# A minibinder against a MerR family transcriptional regulator

An arginine stands out on the mostly helical binding site of this target, a MerR family transcriptional regulator from Actinomycetes, offering a positive charge beside a run of nonpolar side chains. The binder is an 87-residue minibinder that meets the site with two helices. All structures and binding outcomes here are computed, with none measured at the bench.

Target sequence (possibly one domain of the protein): MAQPDDMFGDENYPAYTMGRAAEIVGTSQDFLRRLDELKLITPQRSAGGHRRYSRYQLRLAARAREMVDQGTAVEAACRIIILEDQLEEALRINAERKQAS

Starting binder: MSKKEKELARRRREAFMIIMIIKKRYQLLEEVLEEQGPNSPLYIITKRLIEKGFNILKDYPDVKDFIKEEYDKELKPLKEKIEKKLQ

Co-folded model of the target and the binder:
Amino acid sequence: MAQPDDMFGDENYPAYTMGRAAEIVGTSQDFLRRLDELKLITPQRSAGGHRRYSRYQLRLAARAREMVDQGTAVEAACRIIILEDQLEEALRINAERKQAS
Amino acid sequence: MSKKEKELARRRREAFMIIMIIKKRYQLLEEVLEEQGPNSPLYIITKRLIEKGFNILKDYPDVKDFIKEEYDKELKPLKEKIEKKLQ
């Protein structure tokens, strides 16, 4: 079932305000700003300049929150997640190329 | 355990997580080498991501002896196996 703030089920659609994102992830708005500073999450800006987060970005934030709660420094958590995400992206692109051929 | 010892333990755990990511990438790299060859896009991308992982480990000089031990045990054999296949 598509969520009310999703556009056509697109997990990259920037549906969530910073406040709502913090509530869903179970973290502070300052933590989300820290993830932006560390390049894990770069939210889009609305016409009014407000940060908007996608469901995909909330998933990354939740992963970072979990790692930090378990004792990983936030900087290390971000770098590890970025490494994991880069490989996942490469595998997805390769699978699409094989299907197209 | 002292504050310094706790911090070093955390840093070892972080480096170990990065080392295990690199290990999985070497395992993939070997499979891709066998199936697609060294000029395939996935081989090239995976090799680049391995290099990025080692670059991150440079931020852990305080635990470099631990990293060396884990590299020799977990990564060096995989790297050498791939290099031998490329000869």

At the start, the binder's first helix runs from the target's T72 and A76, past I80, to L87 and L91. Its second helix returns along L91, Q86 and L83 to that arginine, R79. Each mutant is made from the working design, the best so far, and compared with it. Mutations always refer to the binder.

## 1. Mutant Y60L

The Y60L mutant's predicted binding falls far below that of the starting design. Y60 sits in a binder loop and only grazes the target's A76 and R79, yet with leucine there the complex has no reliable pose. Such light contact does not explain the loss, though the aromatic ring may support the binder's own structure.

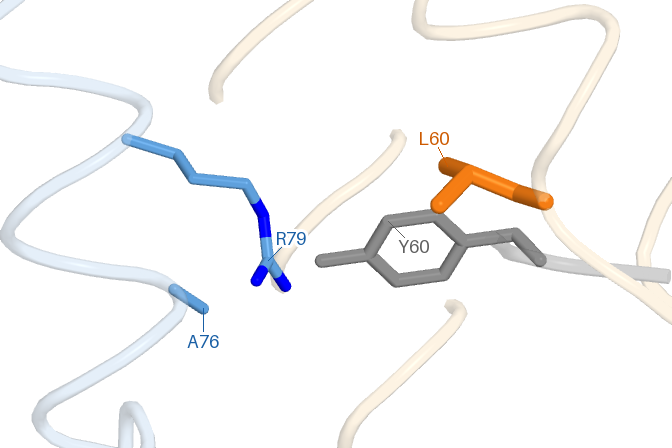
Y60L beside target A76 and R79, with the old side chain in gray, the new one in orange and target residues in blue. These views use one predicted model apiece and draw its polar contacts as dashes; the text goes by what most predictions agree on, which may be fewer bonds.

## 2. Mutant F16L

According to the prediction, F16L makes the binder better at holding the target. Neither phenylalanine nor leucine at this first-helix position keeps a steady contact with the target, so any benefit is presumably indirect, perhaps through packing within the binder. F16L enters the working design.

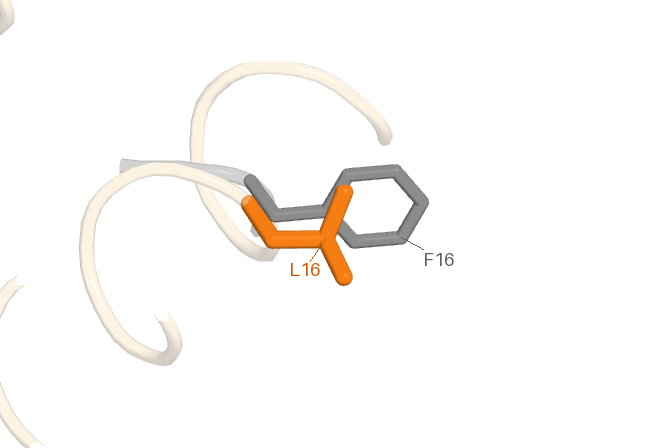
F16L, with no target residue near enough to be drawn.

## 3. Mutant I18V+L28R

The computed effect of I18V+L28R on binding is strongly unfavorable. In the working design, these first-helix residues cover nonpolar target side chains, I18 against I80 and L28 against L91. The mutant cannot be placed with confidence. Valine shortens one side chain and arginine brings charge to a greasy contact, so either or both could be responsible.

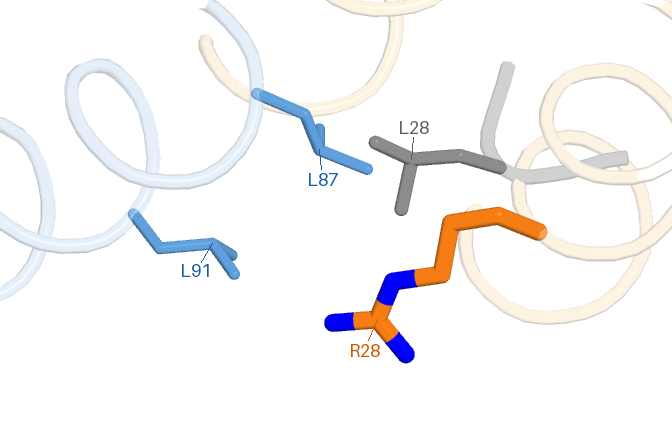
L28R with target L87 and L91.

## 4. Mutant L49I

The L49I mutant outperforms the working design in predicted binding. Leucine at this second-helix position rests on the target's Q86, while isoleucine reaches L87 as well. Elsewhere, binder L28 gains contact with L87 and binder I45 with A90, although binder R25 loses its hydrogen bond to the backbone of target L83. The different branching seems to allow closer nonpolar packing, and L49I is carried forward.

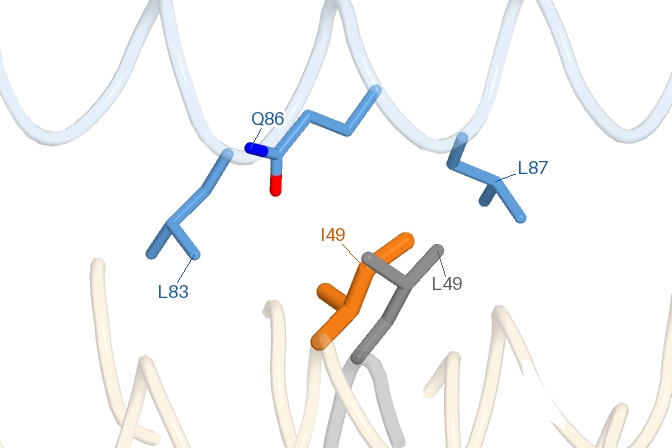
L49I with target L83, Q86 and L87.

## 5. Mutant E14R

E14R is predicted to leave the binder far worse at holding the target. E14, on the first helix, lies against the target's T72 and A76 and hydrogen-bonds to the backbone of A73. With arginine, no dependable pose emerges. A carboxylate can accept a hydrogen bond from a backbone amide, whereas arginine is longer, positive and a donor, which probably makes it a poor match for this spot.

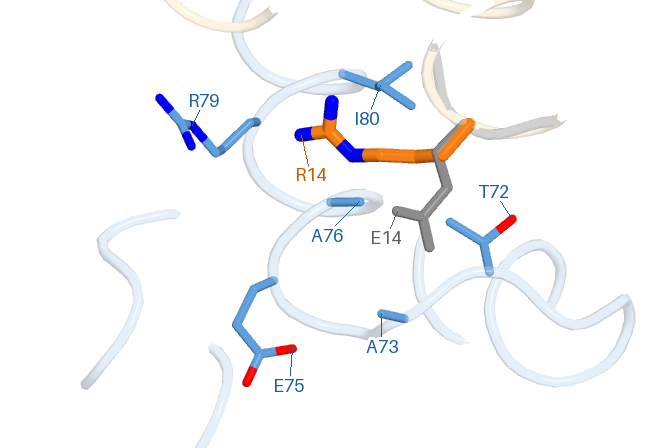
E14R, laid onto the earlier design's pose, with target T72, A73, E75, A76, R79 and I80.

## 6. Mutant M17A

M17A has an unfavorable effect on modelled binding. The binder's M17 extends from the first helix onto the target's I80, which alanine scarcely reaches. Shortening the side chain likely leaves part of this hydrophobic surface uncovered.

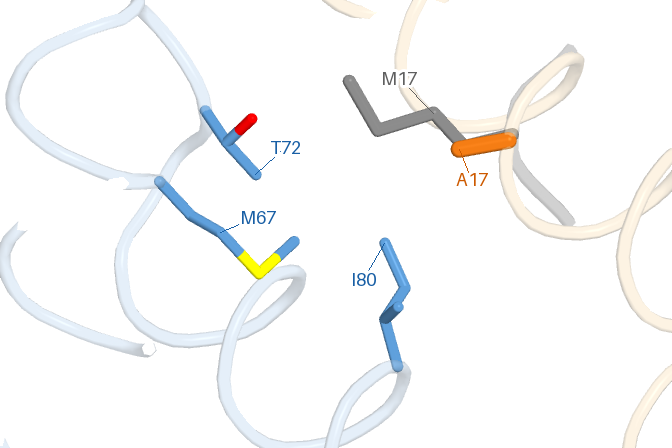
M17A with target M67, T72 and I80.

## 7. Mutant M17F

Predicted binding for M17F trails the working design by a wide margin. Phenylalanine keeps the contact with target I80 and adds target M67, so lost contact is not the explanation. Taken with the alanine result, this suggests that the position needs both reach and flexibility, which methionine offers and a rigid ring does not.

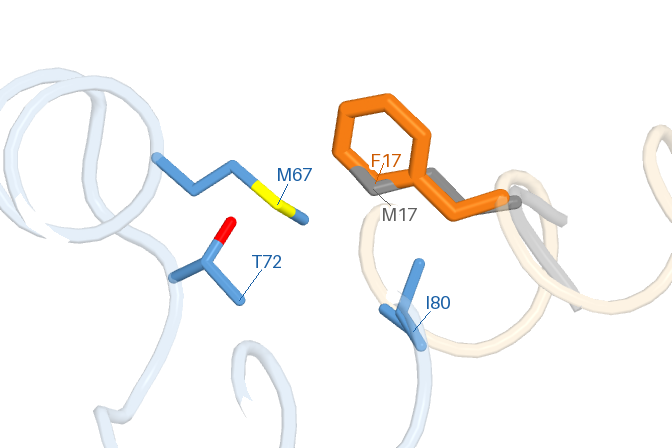
M17F with target M67, T72 and I80.

## 8. Mutant P41Q+K52F

By the prediction, P41Q+K52F weakens the binder's hold on the target. Both positions are on the second helix. P41 leans on the target's R97, and glutamine gives up that contact. K52 lies against target L83, while phenylalanine touches I82 too, and binder R25 regains its hydrogen bond to the L83 backbone. The cost could come from losing the proline, adding the ring, or both.

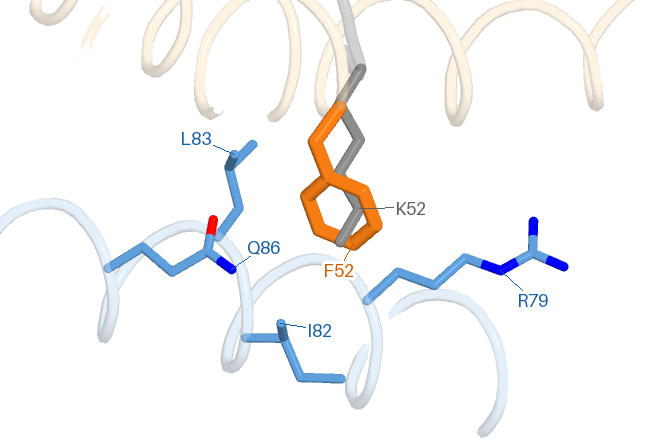
K52F with target R79, I82, L83 and Q86.

## 9. Mutant I45Y

The expected effect of I45Y on binding is unfavorable. I45, on the second helix, sits against the target's small A90. Tyrosine still does so, but binder I49, one turn along, loses contact with target L87. The larger ring may hold the helix away from its neighboring contacts.

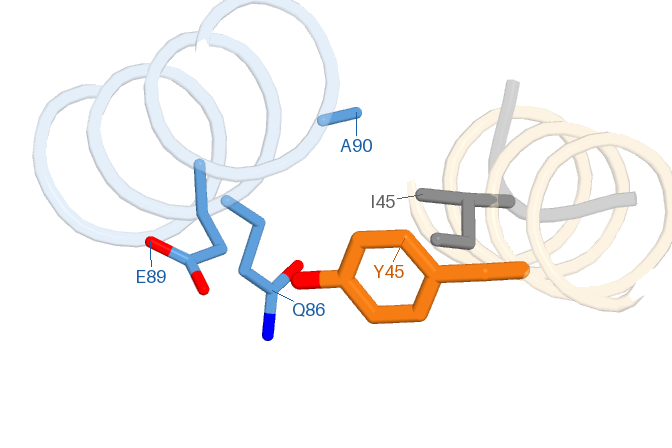
I45Y with target Q86, E89 and A90.

## 10. Mutant I45Q

The I45Q mutant underperforms the working design in computed binding. Glutamine only brushes the target's A90, where isoleucine makes firm contact. An alanine methyl group offers an amide nothing to hydrogen-bond with, so this result and the tyrosine one both point toward a compact, nonpolar side chain.

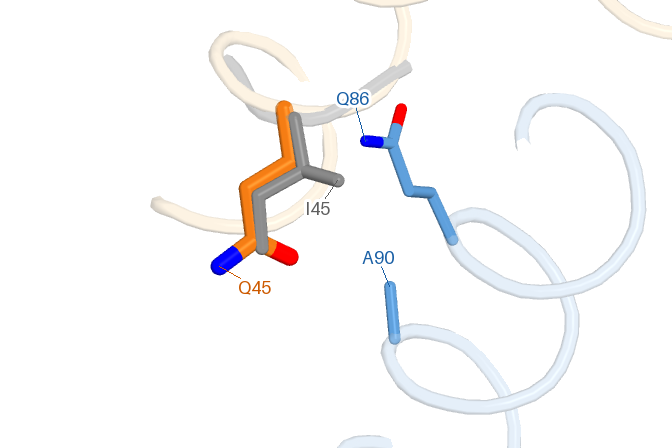
I45Q with target Q86 and A90.

## 11. Mutant L42T

L42T makes the binder worse at holding the target, according to the prediction. From the second helix, L42 spans the target's A90, L91 and N94. Threonine retains only N94, and binder L28 also slips off target L87. The shorter, more polar side chain appears unable to fill this hydrophobic part of the interface.

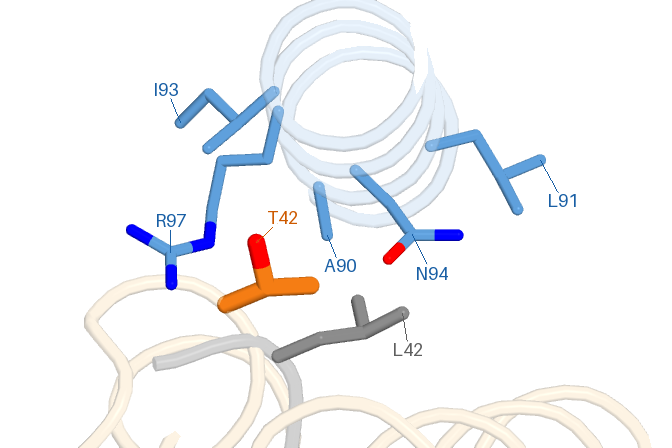
L42T with target A90, L91, I93, N94 and R97.

## 12. Mutant K52S

K52S has a favorable effect on predicted binding. Lysine lies along the target's L83, whereas serine makes only glancing contact with L83 and Q86. Farther away, binder Q36 gains a hydrogen bond to target R97. A small residue may let the helices settle more comfortably, an idea consistent with the earlier mutant carrying phenylalanine here, though that one had a second mutation. K52S joins the working design.

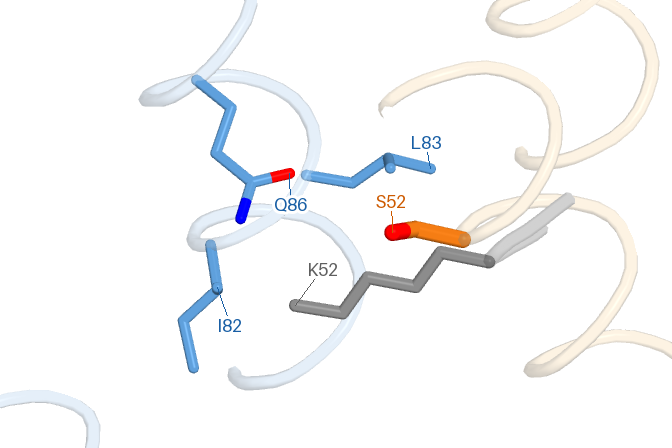
K52S with target I82, L83 and Q86.

## 13. Mutant R12I

The R12I mutant's modelled binding is far weaker than the working design's. Neither side chain at this first-helix position stays in touch with the target, so the contacts give no explanation. Isoleucine is less helix-friendly than arginine and cannot form salt bridges, which might matter to the binder's fold.

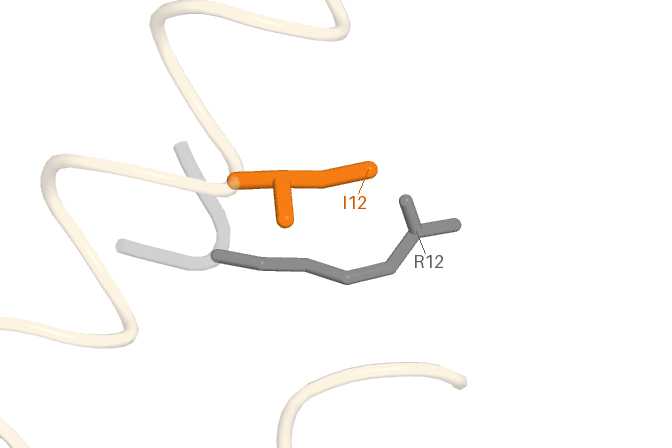
R12I, with no target residue within drawing range.

## 14. Mutant I45K

The prediction has I45K making the binder much worse at holding the target. Lysine trades the packing on target A90 for a salt bridge with target E89. Binder K24 and L28 gain contacts with L87 and A90, respectively, and binder E31 pairs with target K98, but binder E14 loses contact with A76. The new charge pairs apparently do not compensate. As with tyrosine and glutamine, the likely lesson is that a compact hydrophobic residue fits best.

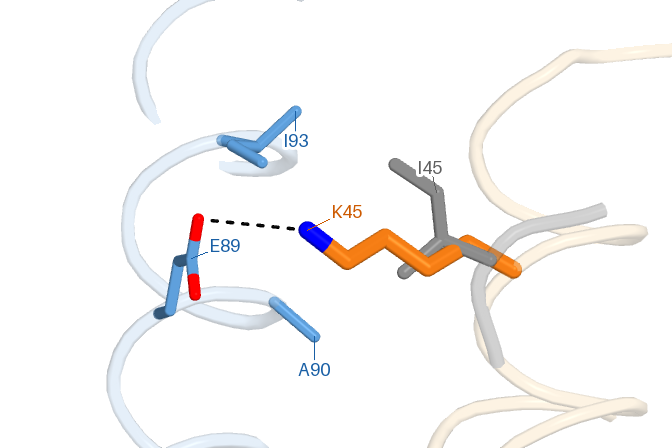
I45K with target E89, A90 and I93.

## 15. Mutant D59Q

The computed effect of D59Q on binding is unfavorable. D59, on the second helix, forms a salt bridge with the target's R79, and neutral glutamine keeps no lasting contact with the target. The negative charge is probably what secures this edge of the interface.

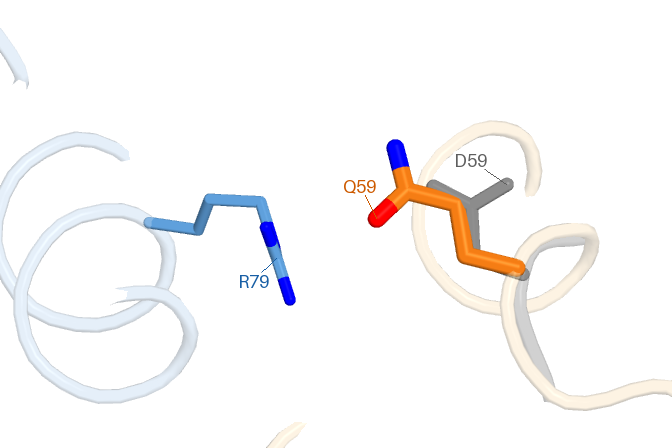
D59Q with target R79.

## 16. Mutant Q36L

Q36L falls short of the working design in predicted binding. Q36, on the first helix, hydrogen-bonds to the target's N94 and R97 and also rests against R97. Leucine keeps only the packing. Binder K24 and L28 gain contacts with L87 and A90, and binder R25 recovers its bond to the L83 backbone, without making up the difference. This polar end of the site seems to prefer a polar partner.

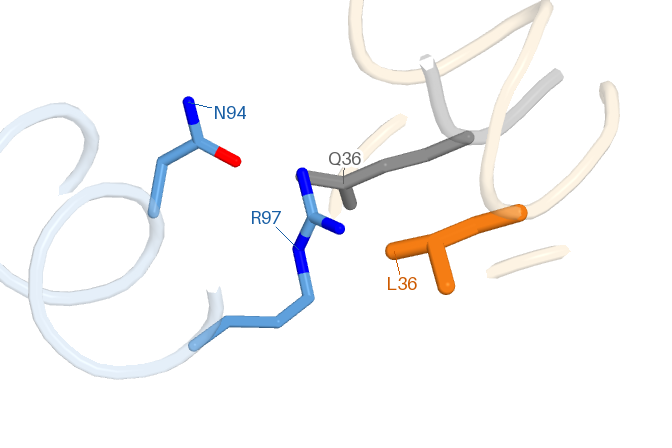
Q36L with target N94 and R97.

## 17. Mutant R25L+R48K

According to the prediction, R25L+R48K makes the binder far better at holding the target. On the first helix, L25 rests on the target's L87 as arginine did, but without a charge. Position 48, on the second helix, has no steady target contact before or after. Binder I21 and K24 now also meet L87 and binder L28 reaches A90, while Q36 loses its hydrogen bonds to target N94 and R97. A more hydrophobic cluster around L87 is a plausible cause, but neither mutation is tested alone. Both are kept.

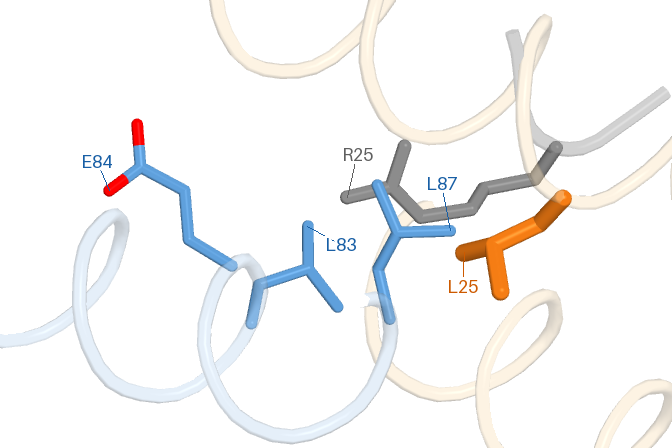
R25L with target L83, E84 and L87.

## Final design

The best design overall is F16L+R25L+R48K+L49I+K52S. Its predicted binding is far better than that of the starting design, and its interface is modelled with confidence.

Final binder: MSKKEKELARRRREALMIIMIIKKLYQLLEEVLEEQGPNSPLYIITKKIIESGFNILKDYPDVKDFIKEEYDKELKPLKEKIEKKLQ

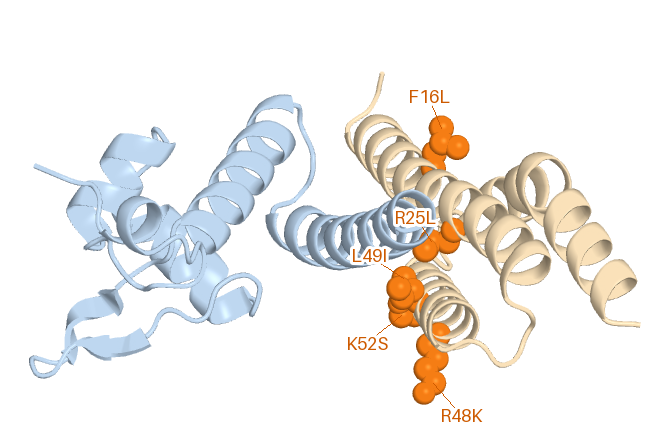
The whole final complex, with the target in pale blue, the binder in pale orange and side chains that differ from the start as orange spheres.

## What this target wants from a binder

The predictions favor aliphatic side chains along the middle of the site. Binder M17 and I18 cover target I80, with methionine preferred to alanine or phenylalanine at 17. Binder I21, L25 and the stem of K24 gather around target L87, while L28 and L42 cover the region of A90. Isoleucine is favored over leucine at 49, beside target Q86, and a small serine over lysine at 52. Isoleucine is also preferred at 45, although its contact with A90 does not persist in the final model.

Toward the ends, the predictions favor polar and acidic residues. Binder E14 bonds to the backbone of target A73, and D59 pairs with target R79. At the opposite end, glutamine is preferred to leucine at 36, even though its hydrogen bonds are absent from the final model. There, binder E31 and E35 form salt bridges with the target's basic R97 and K98 patch, though neither is tested by mutation.

The changes to avoid, on these predictions, are reversing the charge at 14, neutralizing 59, putting a short polar residue at 42, and putting a bulky, polar or charged one at 45. Binder R12 and Y60 are also best retained, since replacing them with isoleucine and leucine, respectively, sharply lowers predicted binding despite their having little or no contact with the target.